User: How can a small helical binder suit a surface that mixes acidic and basic side chains with exposed hydrophobic ones? The target is a DUF4920 domain-containing protein, and the binder has 74 residues.

Target: MNKNNFKRNQYVVTVCVLYILGCGKEPSEFELLNKPNPKGVYGNSLSNGIIRDVTQLLKNPDKYLNEDILATGIVKEVCPMRGCWIQISDDSTAGGIRVKVTDGEIVFPKSAKNHNVTVQGTFVRLDLSKDQAINWKVHLEAEKGIDLNPNDIILKEEDYFEYRINCAGAVIL

Starting binder: MEEVLAKMNPFDRDYYEDFAYKASELGIDPSEILKAKTPAELARLVAKKLGMSAKAFLRKYYGEDAKALERQVQ

Predicted starting complex, target first:
Amino acid sequence: MNKNNFKRNQYVVTVCVLYILGCGKEPSEFELLNKPNPKGVYGNSLSNGIIRDVTQLLKNPDKYLNEDILATGIVKEVCPMRGCWIQISDDSTAGGIRVKVTDGEIVFPKSAKNHNVTVQGTFVRLDLSKDQAINWKVHLEAEKGIDLNPNDIILKEEDYFEYRINCAGAVIL
Amino acid sequence: MEEVLAKMNPFDRDYYEDFAYKASELGIDPSEILKAKTPAELARLVAKKLGMSAKAFLRKYYGEDAKALERQVQ
């Protein structure tokens, strides 16, 4: 039995139980996930600063790497299980940017879909193995209705990178 | 869990973690969870516990947002 797996499971369960058992003053994770009006502040209040849209961030993404940034977009998808991530995009950017938080710290409501959002957090890059990059490209094209043959894929350098935001705060409009 | 996640693209990792949370909430044993090596496999396991098809499970919770994954579970 791997002690590290036990510790991760215990920590996740403990965090969820604390929020569920915190009835009285604080809404449950279920209530937060299902609130009908998504407008408001999530997590930390946003700092003042330059707000960049998804297109600007992805045009020269390494410029912003590991920086605390303010980003804006339209919520395209919300994690329906825990509200721990959203996908933000604009009309000109395929895929958009994943915005993710530690489980239980921020719960994005499912009702946030199609709302404007401004998020703040650390802009990061995930480096993919060849197999991960192929799988990722197949996934992205499948979202557009295109079924690629993995054996025919020729990867470009940018296919090995996925950019996302480790979110500390957000305002949903 | 790290070894399973390391082989997934970023969206599949997010889906897998979401489904693993749901599986744990439903009382599925962690060793059974980790036998699933893709989000589609884990979605099937969760859906079985809920008494529905994997396609119905994905439609109920994700609607049209998980169409690529829905095709994998057929």
């Amino acid at each position: 039995m791997n002690k590290n797996n036990f510790k991760r499971n215990q920590y996740v369960v403990t965090v969820c139980v604390l929020y569920i058992l915190g009835c009285g003053k604080e809404p449950s994770e279920f209530e937060l996930l299902n609130k009908p009006n998504p407008k408001g502040v999530y997590g930390n209040s946003l700092s003042n600063g330059i707000i960049r849209d998804v297109t600007q961030l992805l045009k020269n993404p390494d410029k912003y790497l590991n920086e605390d940034i303010l980003a804006t977009g339209i919520v395209k998808e919300v994690c329906p299980m825990r509200g721990c991530w959203i996908q933000i995009s604009d009309d000109s950017t395929a895929g958009g940017i994943r915005v993710k938080v530690t489980d239980g710290e921020i719960v994005f409501p499912k009702s946030a879909k199609n709302h404007n959002v401004t998020v703040q957090g650390t802009f990061v890059r995930l480096d993919l193995s060849k197999d991960q990059a192929i799988n990722w490209k197949v996934h992205l094209e499948a979202e557009k209705g295109i079924d690629l043959n993995p054996n025919d894929i020729i990867l470009k350098e940018e296919d090995y990178f996925e950019y996302r935001i480790n979110c500390a705060g957000a305002v949903i409009l | 869990m790290e070894e399973v996640l390391a082989k997934m693209n970023p969206f599949d990792r997010d889906y897998y973690e979401d489904f693993a949370y749901k599986a744990s909430e439903l009382g599925i044993d962690p060793s059974e969870i980790l036998k699933a090596k893709t989000p589609a496999e884990l979605a099937r396991l969760v859906a079985k516990k809920l008494g529905m098809s994997a396609k119905a499970f994905l439609r109920k919770y994700y609607g049209e947002d998980a169409k690529a994954l829905e095709r994998q579970v057929q």

Reply: It has to cover greasy groups while giving polar ones partners to replace the water they lose. All structures and binding effects here are computed predictions, not experimental measurements.

User: What do P10V and D18Y do together?

Reply: Computed binding goes down. Both changes lie in binder helix 2, but neither the start nor this mutant is placed reliably on the target, so contacts cannot explain why.

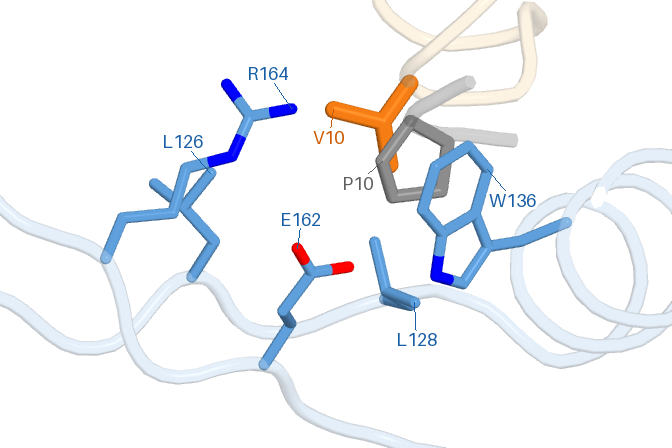
P10V near target L126, L128, W136, E162 and R164, with the old side chain gray, the new one orange and target residues blue. Throughout, dashed lines are the polar contacts of just the one model drawn; the description keeps to bonds found in a majority of the models.

User: And D18W alone?

Reply: It is expected to hurt. A bulky indole replaces a small acid, again without a dependable binding arrangement to interpret.

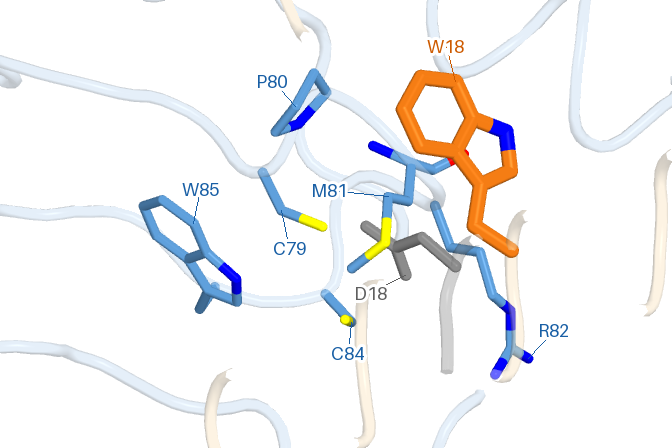
D18W near target C79, M81, C84 and W85.

User: What about R71K?

Reply: Computed binding is about unchanged. This helix 6 change preserves the positive charge, placement remains uncertain, and the starting design stays.

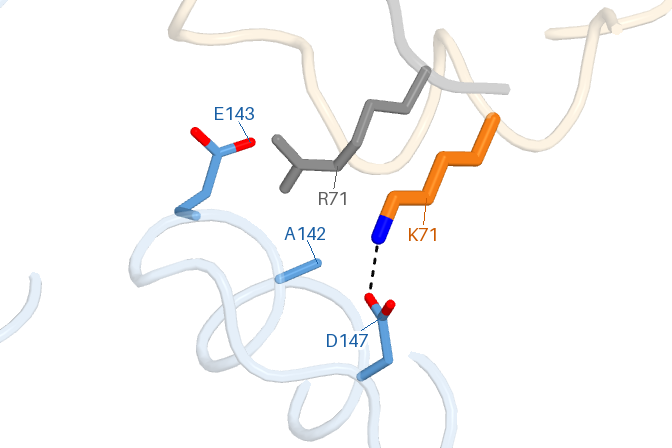
R71K beside target A142, E143 and D147.

User: How does D65Q fare?

Reply: Computed binding goes up, making this the best design so far. The binder now has a defined position, with its loop residue Q65 touching and hydrogen-bonding to target E77. Replacing an acid with a neutral amide plausibly removes repulsion and supplies a hydrogen-bond donor.

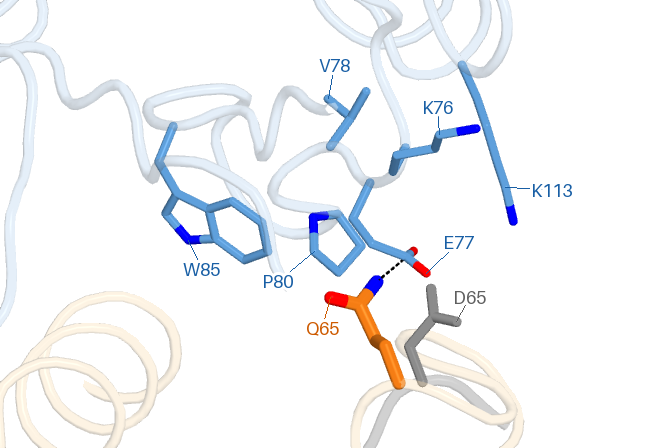
D65Q near target E77, V78 and P80.

User: What does P10I do on that background?

Reply: It is predicted to be very harmful. Binder P10 rests against target L126, L128 and E162, and its backbone hydrogen-bonds to R164. With isoleucine, the placement becomes uncertain, suggesting that proline's compact, rigid ring matters more than hydrophobicity alone.

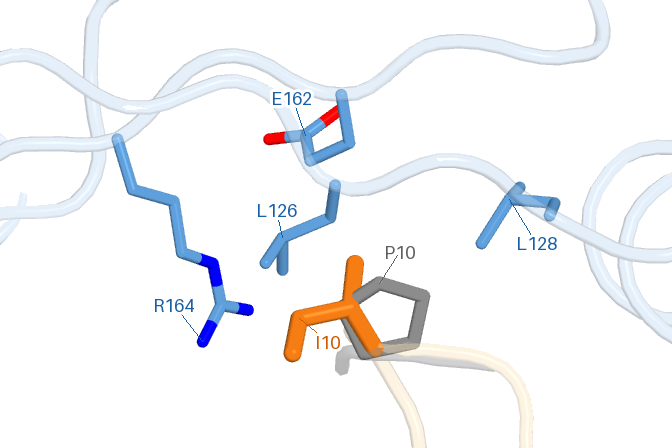
P10I overlaid on the earlier design's pose, with target L126, L128, E162 and R164.

User: And E2G?

Reply: Computed binding goes down sharply, and the mutant has no reliable placement. Binder E2 makes no lasting target contact, so the interface offers no explanation. Glycine may destabilize helix 1.

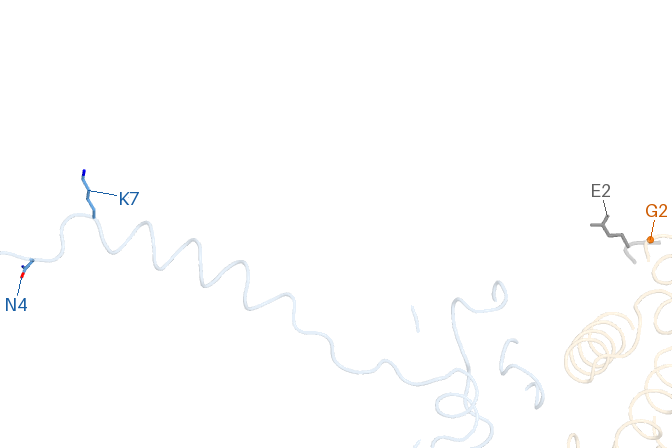
E2G with target N4 and K7.

User: What happens with D18E?

Reply: Computed binding goes up greatly, and the change is kept. Binder D18 already touches target M81 and hydrogen-bonds to W85. Glutamate retains both contacts and also reaches C79 and C84. The binder shifts, letting its Q65 meet target P80 and hydrogen-bond to the V78 backbone. One extra methylene apparently improves the fit without sacrificing the carboxylate.

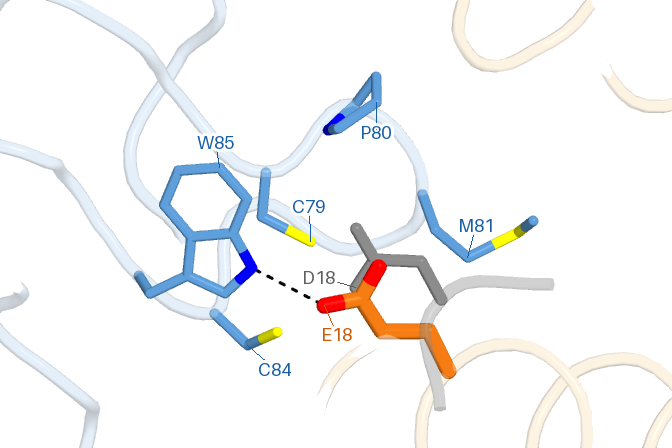
D18E among target C79, M81, C84 and W85.

User: How about F11M with R13E?

Reply: The pair is expected to hurt badly. In helix 2, binder F11 lies against target R98, W136 and E162, while methionine keeps only the first two. Binder R13 grazes target Q132, and E13 has no stable partner. The binder also moves, losing the new Q65 contacts. Either the lost ring or the reversed charge could be responsible.

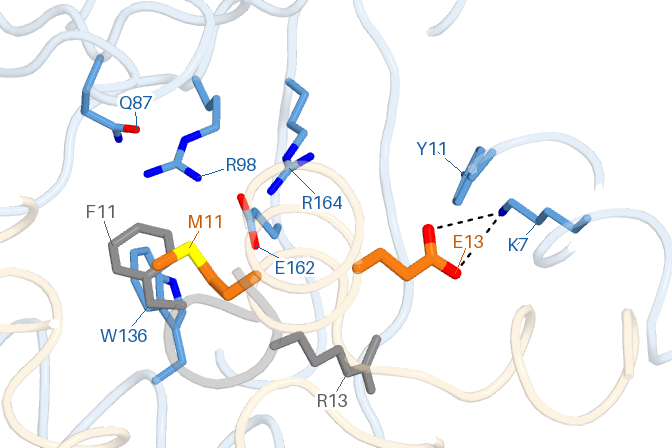
F11M and R13E near target R98, W136, E162 and R164.

User: And M8S with D14E?

Reply: Computed binding goes far down, and placement becomes uncertain. In the best design so far, the backbone of loop residue M8 hydrogen-bonds to target Q132, while D14 in helix 2 forms salt bridges with target R98, K100 and R164. A longer acid might fit that cluster poorly, but its effect cannot be separated from losing methionine.

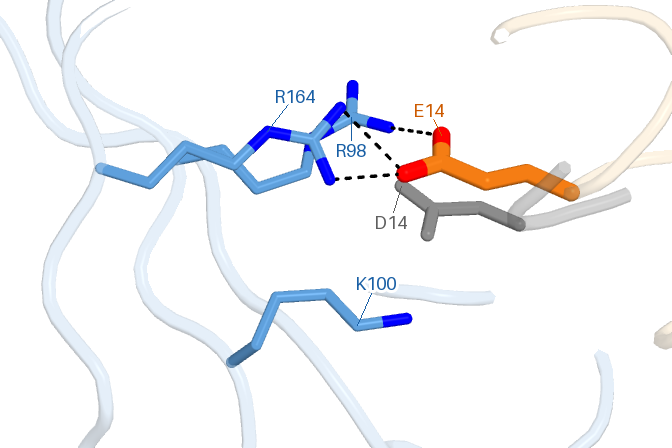
D14E beside target R98, K100 and R164.

User: What do N9D and Q72E do?

Reply: Together they are predicted to be helpful, and both carry forward. Binder loop residue N9 hydrogen-bonds to target N135 and touches W136, whereas D9 lies against Q132, N135 and W136 and hydrogen-bonds to H139. In helix 6, Q72 has no steady partner, but E72 also bonds to target H139. Binder F11 gains contact with target E143, and binder R71 a salt bridge with D147. Both acids may suit the histidine, though neither is tested alone.

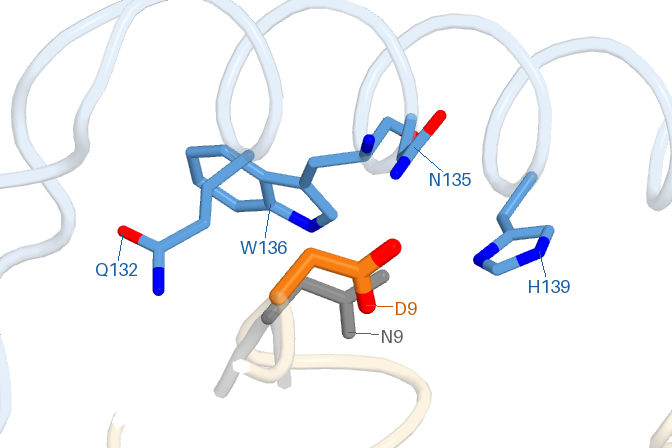
N9D with target Q132, N135, W136 and H139.

User: What about K22F?

Reply: It is expected to hurt. Both side chains at this helix 2 position touch target M81, so the contacts leave the decline unexplained.

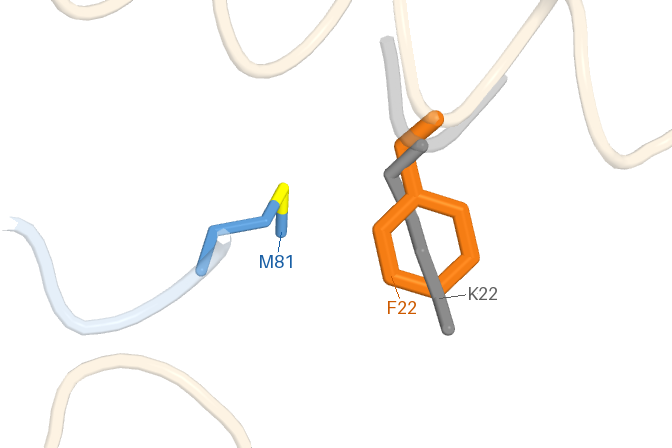
K22F beside target M81.

User: And F11Y?

Reply: This change is expected to help, and it joins the best design so far. Tyrosine preserves the ring's contacts with target H139 and E143 and adds a hydrogen bond to E143, presumably through its hydroxyl. Binder K67 gains a hydrogen bond to the E143 backbone, while binder Q65 loses its bond to E77.

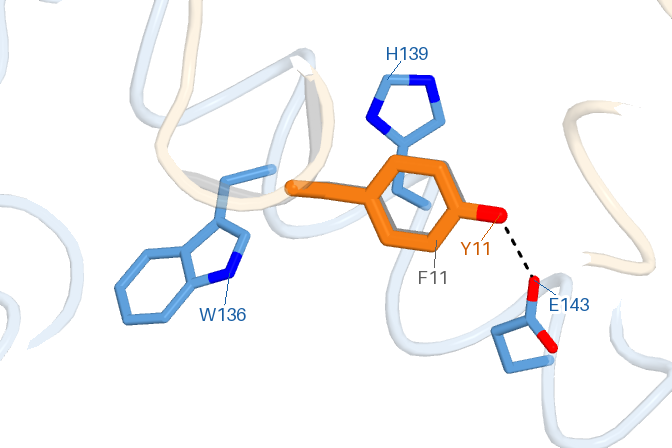
F11Y near target W136, H139 and E143.

User: How does Y11Q with Y62I fare?

Reply: Computed binding goes down steeply. Binder Q11 trades target H139 and E143 for contact with W136 and a hydrogen bond to R98. Binder D9 loses its hold on W136 and H139, although other contacts form. In helix 5, I62 still touches target P80 and M81, as tyrosine does. That points toward position 11 without isolating it.

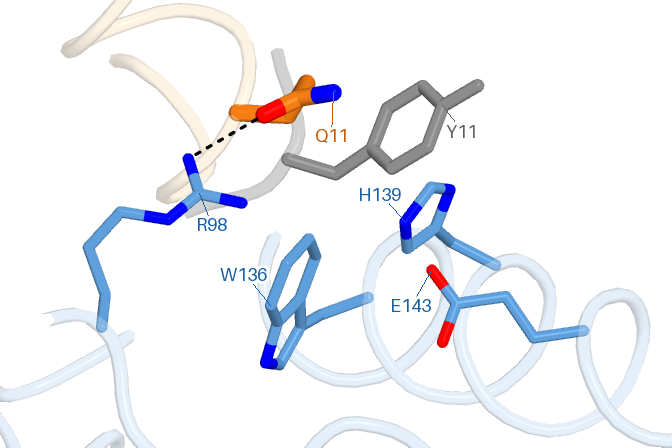
Y11Q with target R98, W136, H139 and E143.

User: What does Q65I do?

Reply: It is predicted to be strongly harmful. Isoleucine keeps the contact with target P80 and adds E77, but its side chain cannot hydrogen-bond to that acid. Despite some gains elsewhere, binder D9 loses hydrogen bonds to target W136 and H139, and binder Y11 its bond to E143. A neutral polar residue seems to seat this loop better.

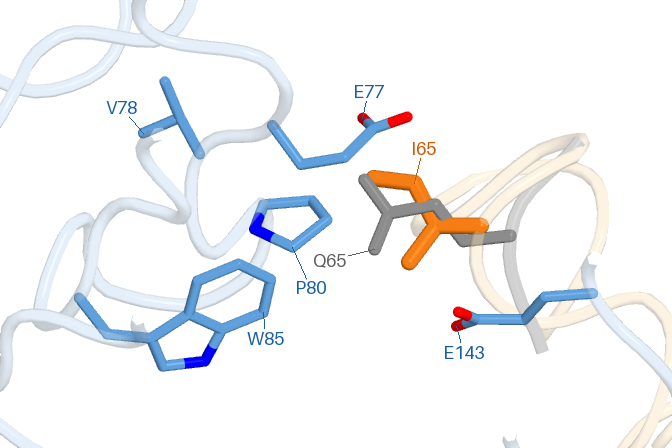
Q65I near target E77, V78 and P80.

User: And E18K with E72A?

Reply: Computed binding goes down greatly, with no dependable placement. The changes reverse the charge beside target C79, M81 and W85 and remove side chains that hydrogen-bond to W85 and H139. Either loss could matter.

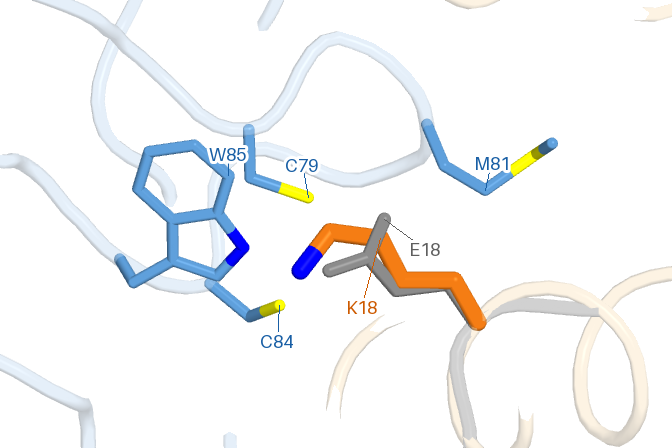
E18K overlaid on the earlier design's pose, with target C79, M81, C84 and W85.

User: What about D14Q with Y61V?

Reply: These changes are expected to hurt severely. Binder Q14 touches target W85 and hydrogen-bonds to R98, but the aspartate's salt bridges disappear. In helix 5, position 61 switches from target M81 to P80, and binder Y11 also lets go of E143. Lost charge pairing is a plausible cause, though the smaller valine may contribute.

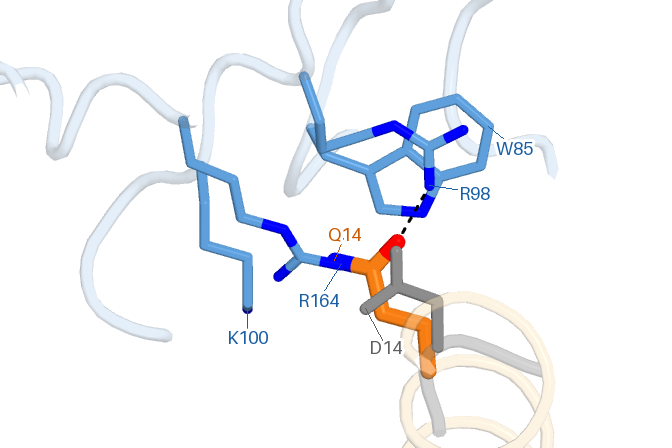
D14Q among target W85, R98, K100 and R164.

User: How does M8D fare?

Reply: It is predicted to be very harmful, leaving the binder's position uncertain. M8 bonds to target Q132 through its backbone, so that contact does not explain the side-chain preference. Methionine may support the binder's own loop.

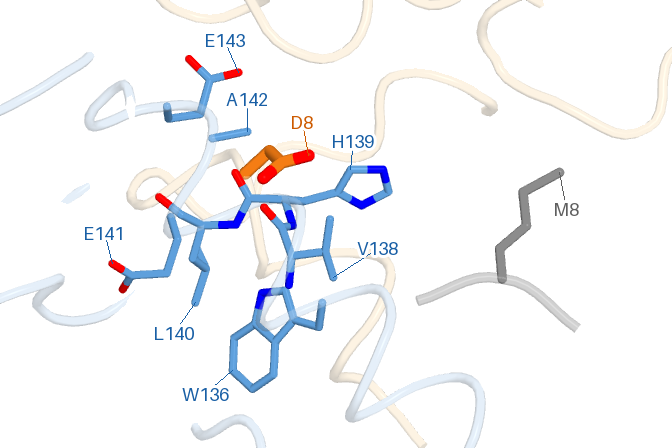
M8D overlaid on the earlier design's pose, with target W136, H139, L140 and E143.

User: Which design is best overall?

Reply: The one carrying N9D, F11Y, D18E, D65Q and Q72E. Its computed binding is far above the start's, and its interface is confidently predicted.

Final binder: MEEVLAKMDPYDRDYYEEFAYKASELGIDPSEILKAKTPAELARLVAKKLGMSAKAFLRKYYGEQAKALEREVQ

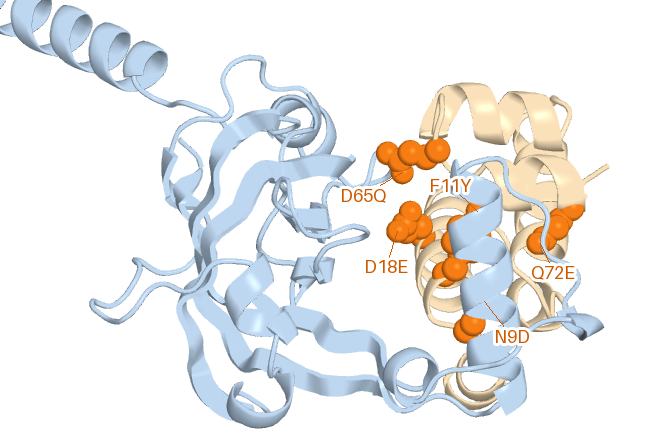
The final complex, with the target pale blue, the binder pale orange and side chains that differ from the start as orange spheres.

User: What does this target want from a binder?

Reply: The predictions favor precisely placed acids along binder helix 2: aspartate at 14 facing target R98, K100 and R164, and glutamate at 18 reaching W85, C79 and M81. On the same helix, they favor proline at 10 against target L128 and W136, and tyrosine at 11, offering a ring to H139 and a hydrogen bond to E143. Binder D9 and E72 are favored as a pair around target H139, as is a neutral amide at 65 near P80. Binder F57, Y61 and Y62 cover target M81, although their individual contributions are untested.

The predictions argue against tryptophan at binder position 18, isoleucine at 10 or 65, phenylalanine at 22, glycine at 2 and aspartate at 8. Paired changes also caution against disturbing D14, reversing the charge at 18 or removing the ring at 11. Overall, they favor matching length, charge and hydrogen bonding over simply adding hydrophobic bulk.